# Fitting a minibinder to a CENP-V/GFA domain

One position from the end of the target's chain sits a leucine around which the starting binder gathers both strands and a helix. The target is a bacterial CENP-V/GFA domain-containing protein, and its partner is a 93-residue minibinder.

Target sequence: MSVTTAPFACTYDDGTTGALTEGLEGLNGKRVTQCALSRICGSCGRPLGRPIAFVGSGAEVARNAFHFPPLHLACAEQVVQQVATWQLVTTAGFEFVRPAKQDIDRRPTFEPNSLL

Starting binder: QRVQIGNLVAFARRNRRGRLRLAVYAIGPPLPQQSDGQARAALEQLRRFRREAWRRFPEELRRSPEFRELYRESFEALEREYEEEIERERRAQ

In silico complex, binder last:
């Protein structure tokens, strides 16, 4: 049996959940913003500490720009296993970047920025 | 410009305001936790990374006063955190 609970950032107010896939179609943008502003984990929904982790595709790692919100390290270790191509990055802080109106990708990103 | 040596990354880019930024972070697990002995090892790894990564950035960046100061400030701040932890551990003994 599977007891995988949907990440906080993939949950919705009506009680439904989005699937955790490489395309991130299930990601709830409202919850992502909440994670950024309130500094809570995108998986368990609890306050972040140090270190902070991010998970994402090789392209996201290469650009240092992640769509999935910040995570506790232990949560990230579980989440990163859900998509075979994802990698994990650790950091002490990040910048939250909102898209400009003209950007092709209209989703915000997170940019890890410090070891400490 | 992105330099990776082992699991450490130094990533230089301009932010949306045009200011040069340097992000230093780890692929996979973090540097060793701040505990007896681990802070010294982490500092040694960080200093080695600082020296080696510098040589891999393009010469035009290395000649830029803005980048040289940013690089120095960023790594000195990180190194000071570990130096302070090492001193804290020493005083507690």
């Amino acid at each position: 049996m599977s007891v995988t609970t949907a990440p906080f950032a993939c949950t919705y107010d009506d009680g439904t959940t989005g699937a955790l896939t490489e395309g991130l179609e299930g990601l709830n943008g409202k919850r992502v913003t909440q994670c950024a502003l309130s500094r809570i984990c995108g998986s368990c929904g609890r306050p972040l500490g140090r270190p902070i982790a991010f998970v994402g595709s090789g392209a996201e790692v290469a650009r240092n720009a992640f769509h999935f919100p910040p995570l506790h390290l232990a949560c990230a270790e579980q989440v990163v296993q859900q998509v075979a191509t994802w990698q994990l990055v650790t950091t002490a802080g990040f910048e939250f970047v909102r898209p400009a109106k003209q950007d092709i990708d209209r989703r915000p990103t997170f940019e890890p920025n410090s070891l400490l | 410009q992105r330099v990776q040596i082992g699991n450490l990354v130094a990533f230089a880019r301009r932010n949306r305001r045009g200011r040069l930024r340097l992000a230093v972070y780890a692929i996979g697990p973090p540097l060793p936790q701040q505990s007896d002995g681990q802070a010294r090892a982490a500092l040694e790894q960080l200093r080695r990374f600082r020296r080696e990564a510098w040589r891999r950035f393009p010469e035009e960046l290395r000649r830029s006063p803005e980048f040289r100061e940013l690089y120095r400030e960023s790594f000195e701040a990180l190194e000071r955190e570990y130096e302070e932890e090492i001193e804290r551990e020493r005083r507690a003994q």

That leucine is the target's Leu115. The binder's third strand pairs backbone to backbone with it and with the target's Ser114 and Thr90. All structures here are computed, so every effect on binding is a prediction rather than a measurement. Each mutant carries one substitution in the binder and is compared with the parent, the best design so far.

## Arginine in place of Tyr82

Suppose arginine stands in place of Tyr82. Does the binder become poorer?

Result: Yes, it is predicted to be poorer. Both side chains rest against the target's Leu116 from the third helix, but charged arginine may be a less suitable partner for leucine. The binder's Tyr25 also loses its hydrogen bond to the target's Asn64.

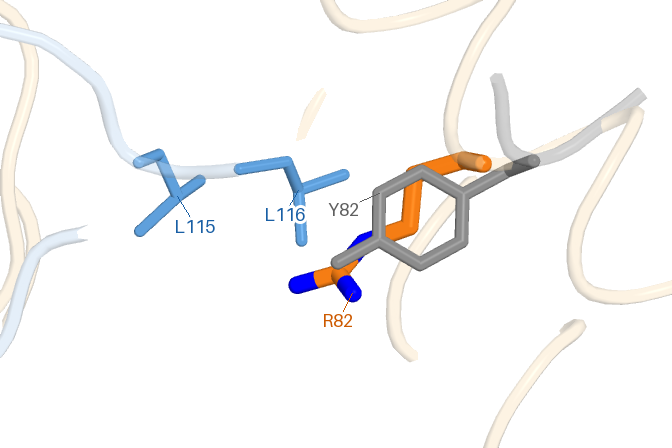
Arginine (orange) in place of Tyr82 (gray), with the target's Leu115 and Leu116 in blue. Only one of the repeated predictions is pictured each time, with dashes for its possible hydrogen bonds; the discussion ignores those that don't recur across predictions.

## Methionine in place of Tyr82

Does methionine in place of Tyr82 push affinity up or down?

Result: Neither, the prediction suggests. Methionine keeps the contact with the target's Leu116, so a nonpolar chain seems able to stand in for the ring, although the binder's Val24 stops packing against the target's Leu115. The parent keeps tyrosine.

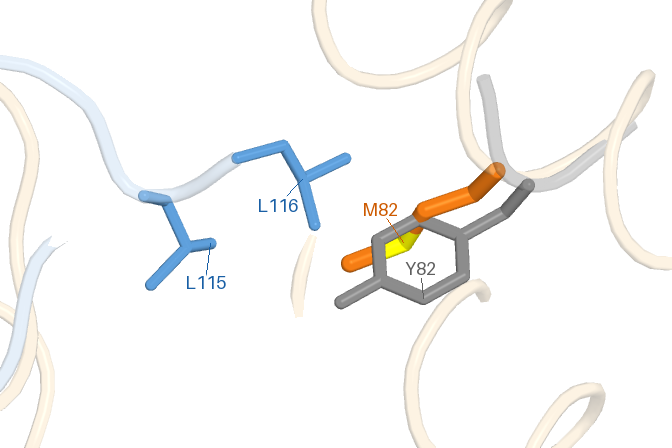
Methionine in place of Tyr82, beside the target's Leu115 and Leu116.

## Methionine in place of Tyr25

How does methionine in place of Tyr25 alter recognition of the target?

Result: Predicted recognition is about the same. On the third strand, tyrosine touches the target's Asn64 and Val89 and hydrogen-bonds to the former. Methionine gives up the bond, touches both residues and also reaches the target's Pro112, which may compensate. Tyrosine stays.

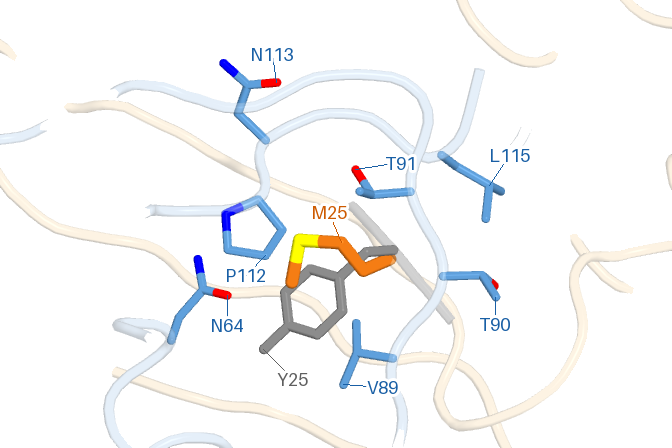
Methionine in place of Tyr25, with the target's Asn64, Val89 and Pro112.

## Arginine in place of Glu89

Does arginine in place of Glu89 make a stronger binder than the parent, or a weaker one?

Result: A stronger one, as modelled. Neither residue at this third-helix position makes lasting contact with the target. Elsewhere, the binder's Pro30 gains contact with the target's Pro51, while its Val24 loses packing against the target's Leu115. These shifts do not clearly explain the gain. The mutant becomes the parent.

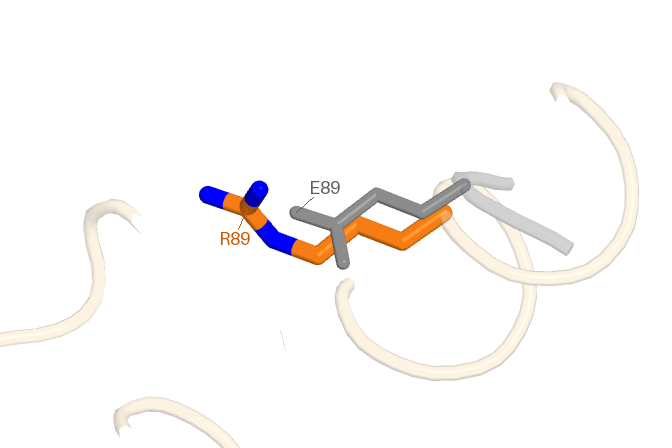
Arginine in place of Glu89, with no target residue near enough to draw.

## Leucine in place of Pro30

Is leucine in place of Pro30 likely to hurt the interaction?

Result: Yes, the predicted harm is large. This loop proline lies against the target's Pro51 and Thr90, and with leucine the binder cannot be placed reliably on the target. Proline's compact, rigid ring may hold the loop in a shape that fits.

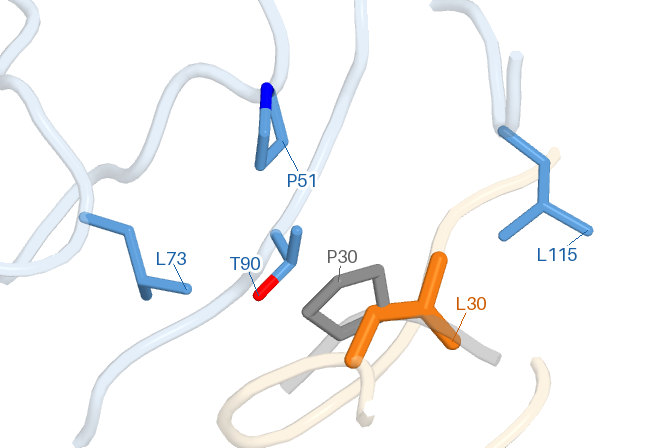
Leucine in place of Pro30, with the target's Pro51, Leu73 and Thr90.

## Arginine in place of Glu81

Does arginine in place of Glu81 cost any binding?

Result: No, predicted binding improves. From the third helix, glutamate forms a salt bridge with the target's Arg50 and touches its Leu116. Arginine drops the bridge, keeps the packing and hydrogen-bonds to the target's Ser114 and Leu116 backbone. Holding the target's tail seems to outweigh the lost charge pair, and Arg81 is carried forward.

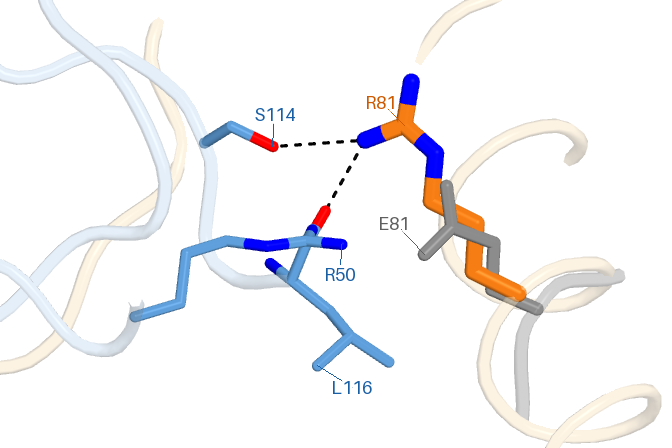
Arginine in place of Glu81, with the target's Arg50, Ser114 and Leu116.

## Alanine in place of Arg13

Suppose we have alanine in place of Arg13. Is this a poorer binder?

Result: Yes, a far poorer one by prediction. From the second strand, arginine forms a salt bridge with the target's Glu111 and hydrogen-bonds to its backbone at Arg63 and Asn64. Short, uncharged alanine holds no steady contact, which probably explains the drop.

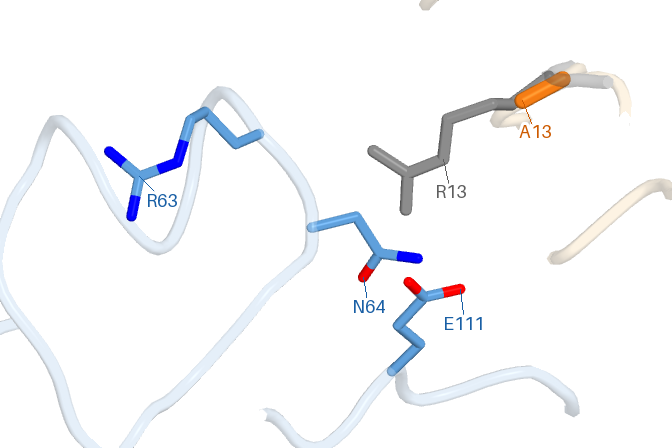
Alanine in place of Arg13, with the target's Arg63, Asn64 and Glu111.

## Threonine in place of Tyr25

Does affinity go up or down with threonine in place of Tyr25?

Result: Computed affinity goes down. In this parent, tyrosine touches the target's Asn64, Val89 and Pro112. Threonine, apparently too short, keeps only Pro112 and loses the Asn64 hydrogen bond. The binder's Ile27 gains a contact with the target's Val61, but its Phe11 and Arg16 lose packing and its Val24 loses a backbone bond to the target's Ser114.

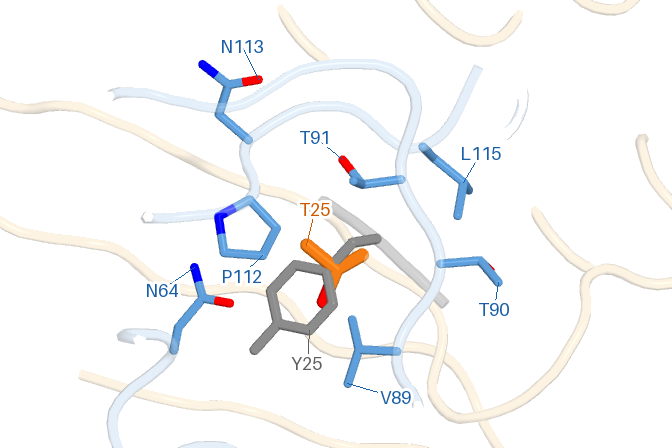
Threonine in place of Tyr25, near the target's Asn64, Val89 and Pro112.

## Glycine in place of Arg13

What does glycine in place of Arg13 do to recognition?

Result: Modelled recognition worsens greatly. The salt bridge to the target's Glu111 and the bonds to its Arg63 and Asn64 backbone vanish. Glycine can loosen a strand, but alanine also fares badly, so the missing arginine is the simpler explanation.

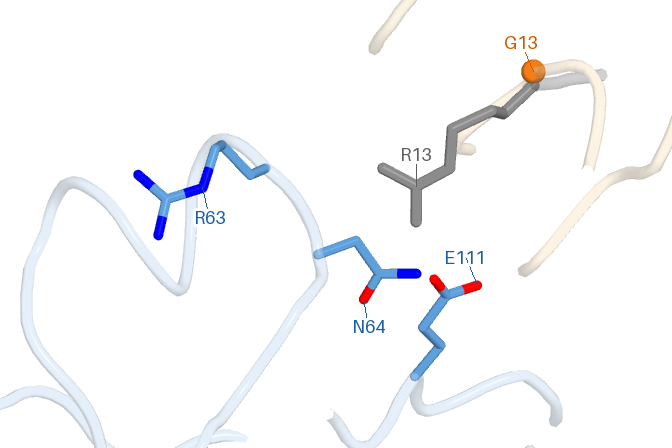
Glycine in place of Arg13, with the target's Arg63, Asn64 and Glu111.

## Histidine in place of Tyr25

Is the mutant with histidine in place of Tyr25 stronger or weaker than the parent?

Result: It is predicted to be weaker. Histidine still touches the target's Asn64, Val89 and Pro112, without the Asn64 hydrogen bond. Methionine loses that bond at no apparent cost in an earlier parent, so histidine's polar ring may suit this partly nonpolar patch less well.

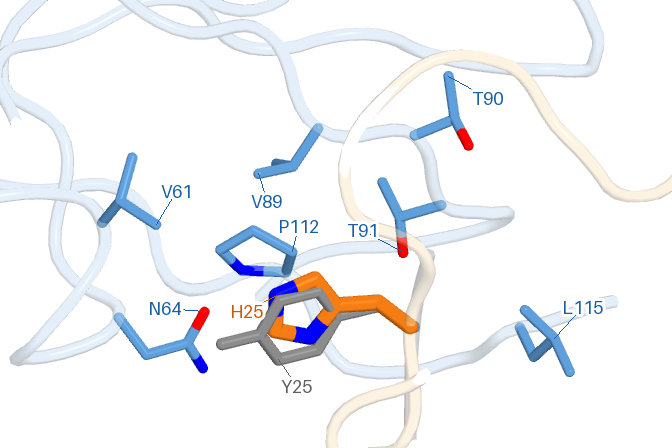
Histidine in place of Tyr25, with the target's Val61, Asn64, Val89 and Pro112.

## Tyrosine in place of Phe11

Would tyrosine in place of Phe11 harm the interaction?

Result: Yes, it is expected to. This second-strand ring stays against the target's Arg63 and Asn64, and tyrosine adds a hydrogen bond to the Arg63 backbone. The binder's Arg13 loses its own bond there while gaining a salt bridge to the target's Glu95, and the binder's Arg16 leaves the target's Ala100. The new hydroxyl may compete with Arg13.

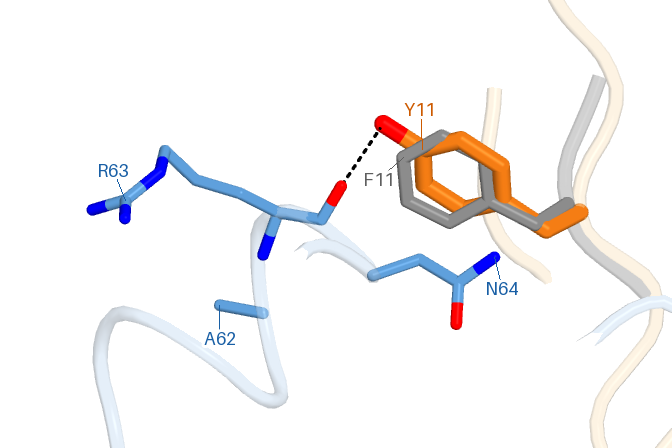
Tyrosine in place of Phe11, beside the target's Ala62, Arg63 and Asn64.

## Glutamate in place of Leu78

Do we lose any binding with glutamate in place of Leu78?

Result: No, a gain is predicted. Leucine on the third helix simply touches the target's Leu115. Glutamate packs against the target's Ser114 and Leu115 and hydrogen-bonds to its Leu115 and Leu116 backbone, although the binder's Arg81 loses its bond to that serine. The carboxylate probably satisfies backbone NH groups that leucine cannot. Glu78 joins the parent.

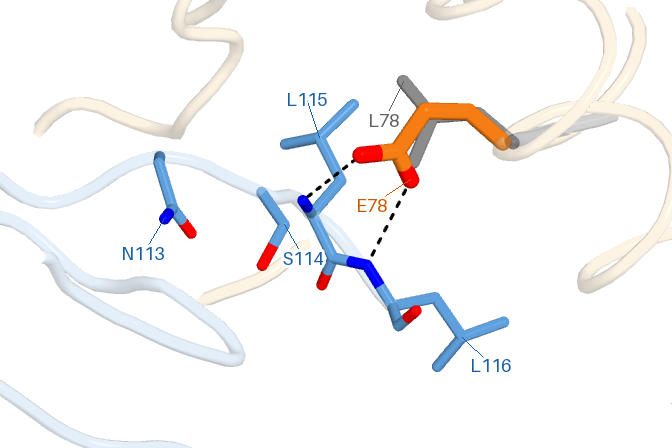
Glutamate in place of Leu78, with the target's Asn113 through Leu116.

## Leucine in place of Tyr25

Suppose leucine sits in place of Tyr25. Does binding suffer?

Result: Yes, predicted binding is poorer. Leucine keeps the target's Val89 and Pro112 but loses its Asn64 entirely, suggesting that nonpolar character alone is not enough. The binder's Phe11 also slips off the target's Arg63, while its Pro30 picks up the target's Leu73.

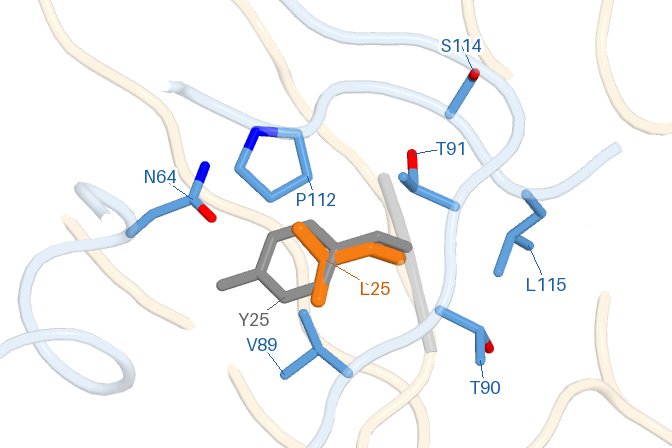
Leucine in place of Tyr25, with the target's Asn64, Val89 and Pro112.

## Phenylalanine in place of Ala23

Which way does phenylalanine in place of Ala23 move affinity?

Result: Sharply down, by prediction. Alanine on the third strand touches the target's Asn113, and phenylalanine reaches its Glu95 too. However, the binder's neighbouring Val24 loses a backbone hydrogen bond to that asparagine, so the bulky ring may wedge the chains apart.

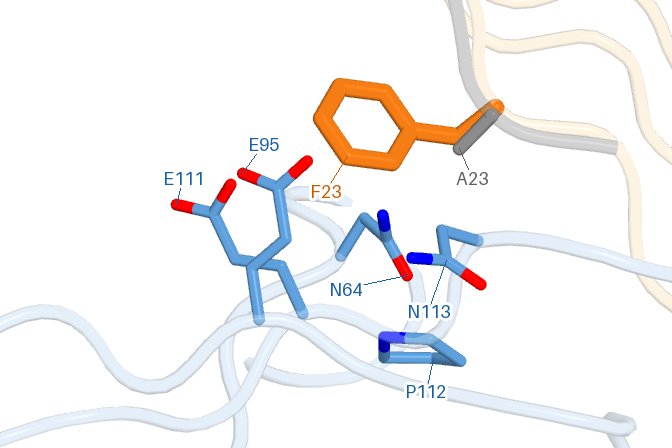
Phenylalanine in place of Ala23, with the target's Glu95, Glu111 and Asn113.

## Alanine in place of Pro30

How does recognition change with alanine in place of Pro30?

Result: It is computed to be far worse. Alanine loses the target's Pro51 and only grazes its Thr90. Since both a larger and a smaller side chain do badly, proline's particular shape and stiffness probably matter.

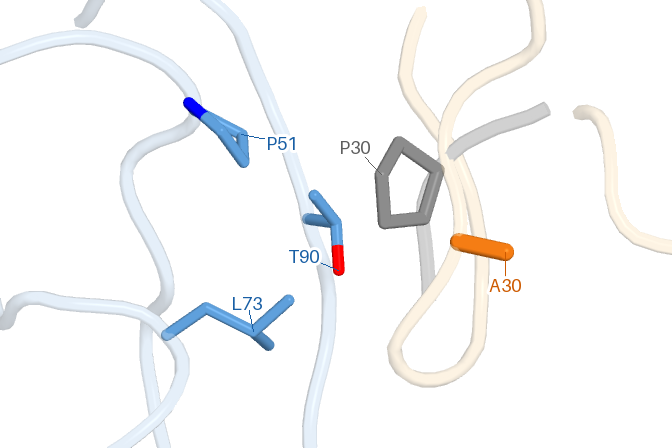
Alanine in place of Pro30, near the target's Pro51, Leu73 and Thr90.

## Aspartate in place of Glu78

Is the binder stronger or weaker with aspartate in place of Glu78?

Result: Much weaker, as modelled. Aspartate keeps the hydrogen bond to the target's Leu115 backbone but loses the one to Leu116, along with the packing against Ser114 and Leu115. A new contact between the binder's Pro30 and the target's Leu73 does not rescue it. The charge is unchanged, so the shorter reach is the likely cause.

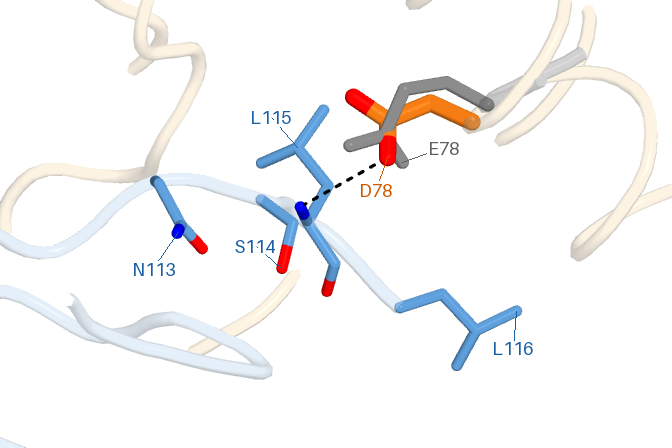
Aspartate in place of Glu78, with the target's Asn113 through Leu116.

## Leucine in place of Gln33

Does leucine in place of Gln33 cost anything in binding?

Result: No, predicted binding rises. Both residues touch the target's Leu116 from a binder loop, so no new contact explains the gain. A nonpolar side chain is plausibly a better neighbour for leucine than a polar amide is. Leu33 is kept.

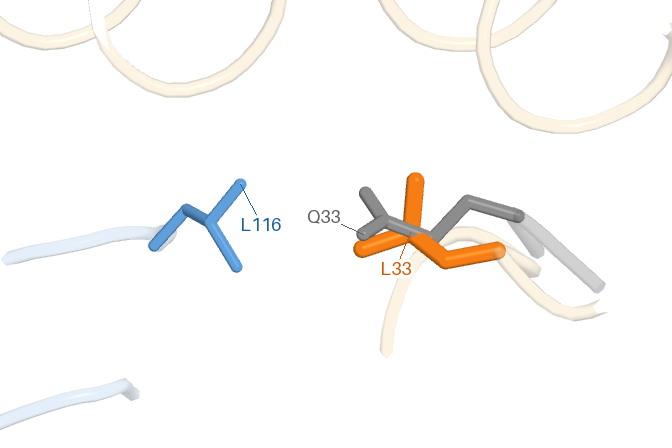
Leucine in place of Gln33, beside the target's Leu116.

## The resulting design

The best design carries arginine in place of Glu89, arginine in place of Glu81, glutamate in place of Leu78 and leucine in place of Gln33. It is predicted to bind far better than the starting binder, and its interface is modelled with confidence.

Final binder: QRVQIGNLVAFARRNRRGRLRLAVYAIGPPLPLQSDGQARAALEQLRRFRREAWRRFPEELRRSPEFRELYRESFEAEERRYEEEIERRRRAQ

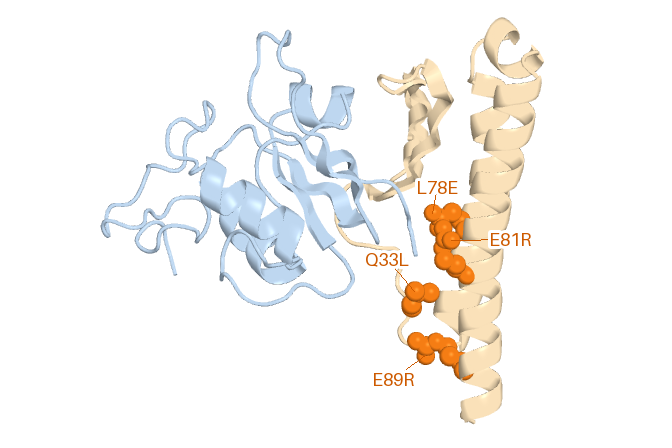
The final complex, with the target pale blue, the binder pale orange and the substituted side chains as orange spheres.

## What this target wants

The predictions favor a binder that pairs its backbone with the target's: binder Val24 with target Asn113 through Leu115, and binder Ala26 and Gly28 with target Thr90 and Leu88. Around this pairing, they favor a small residue at binder position 23 and proline at 30. Position 25 does best with tyrosine or methionine, long and largely nonpolar side chains that span the target's Asn64, Val89 and Pro112. Arginine at 13 ties the target's Glu111 to its Arg63 and Asn64 backbone, with phenylalanine alongside at 11.

At the target's tail, the predictions favor engaging both backbone and side chains. The binder's Glu78 and Arg81 supply hydrogen bonds, while its Leu33 and a tyrosine or methionine at 82 cover the terminal leucine. Arginine at 89 is also favored, with no direct contact to explain why.

The substitutions to avoid in the binder, on these predictions, are above all stripping the side chain from Arg13, replacing Pro30, adding a bulky ring at 23 and shortening Glu78. Smaller penalties come with tyrosine at 11, arginine at 82, and threonine, histidine or leucine at 25.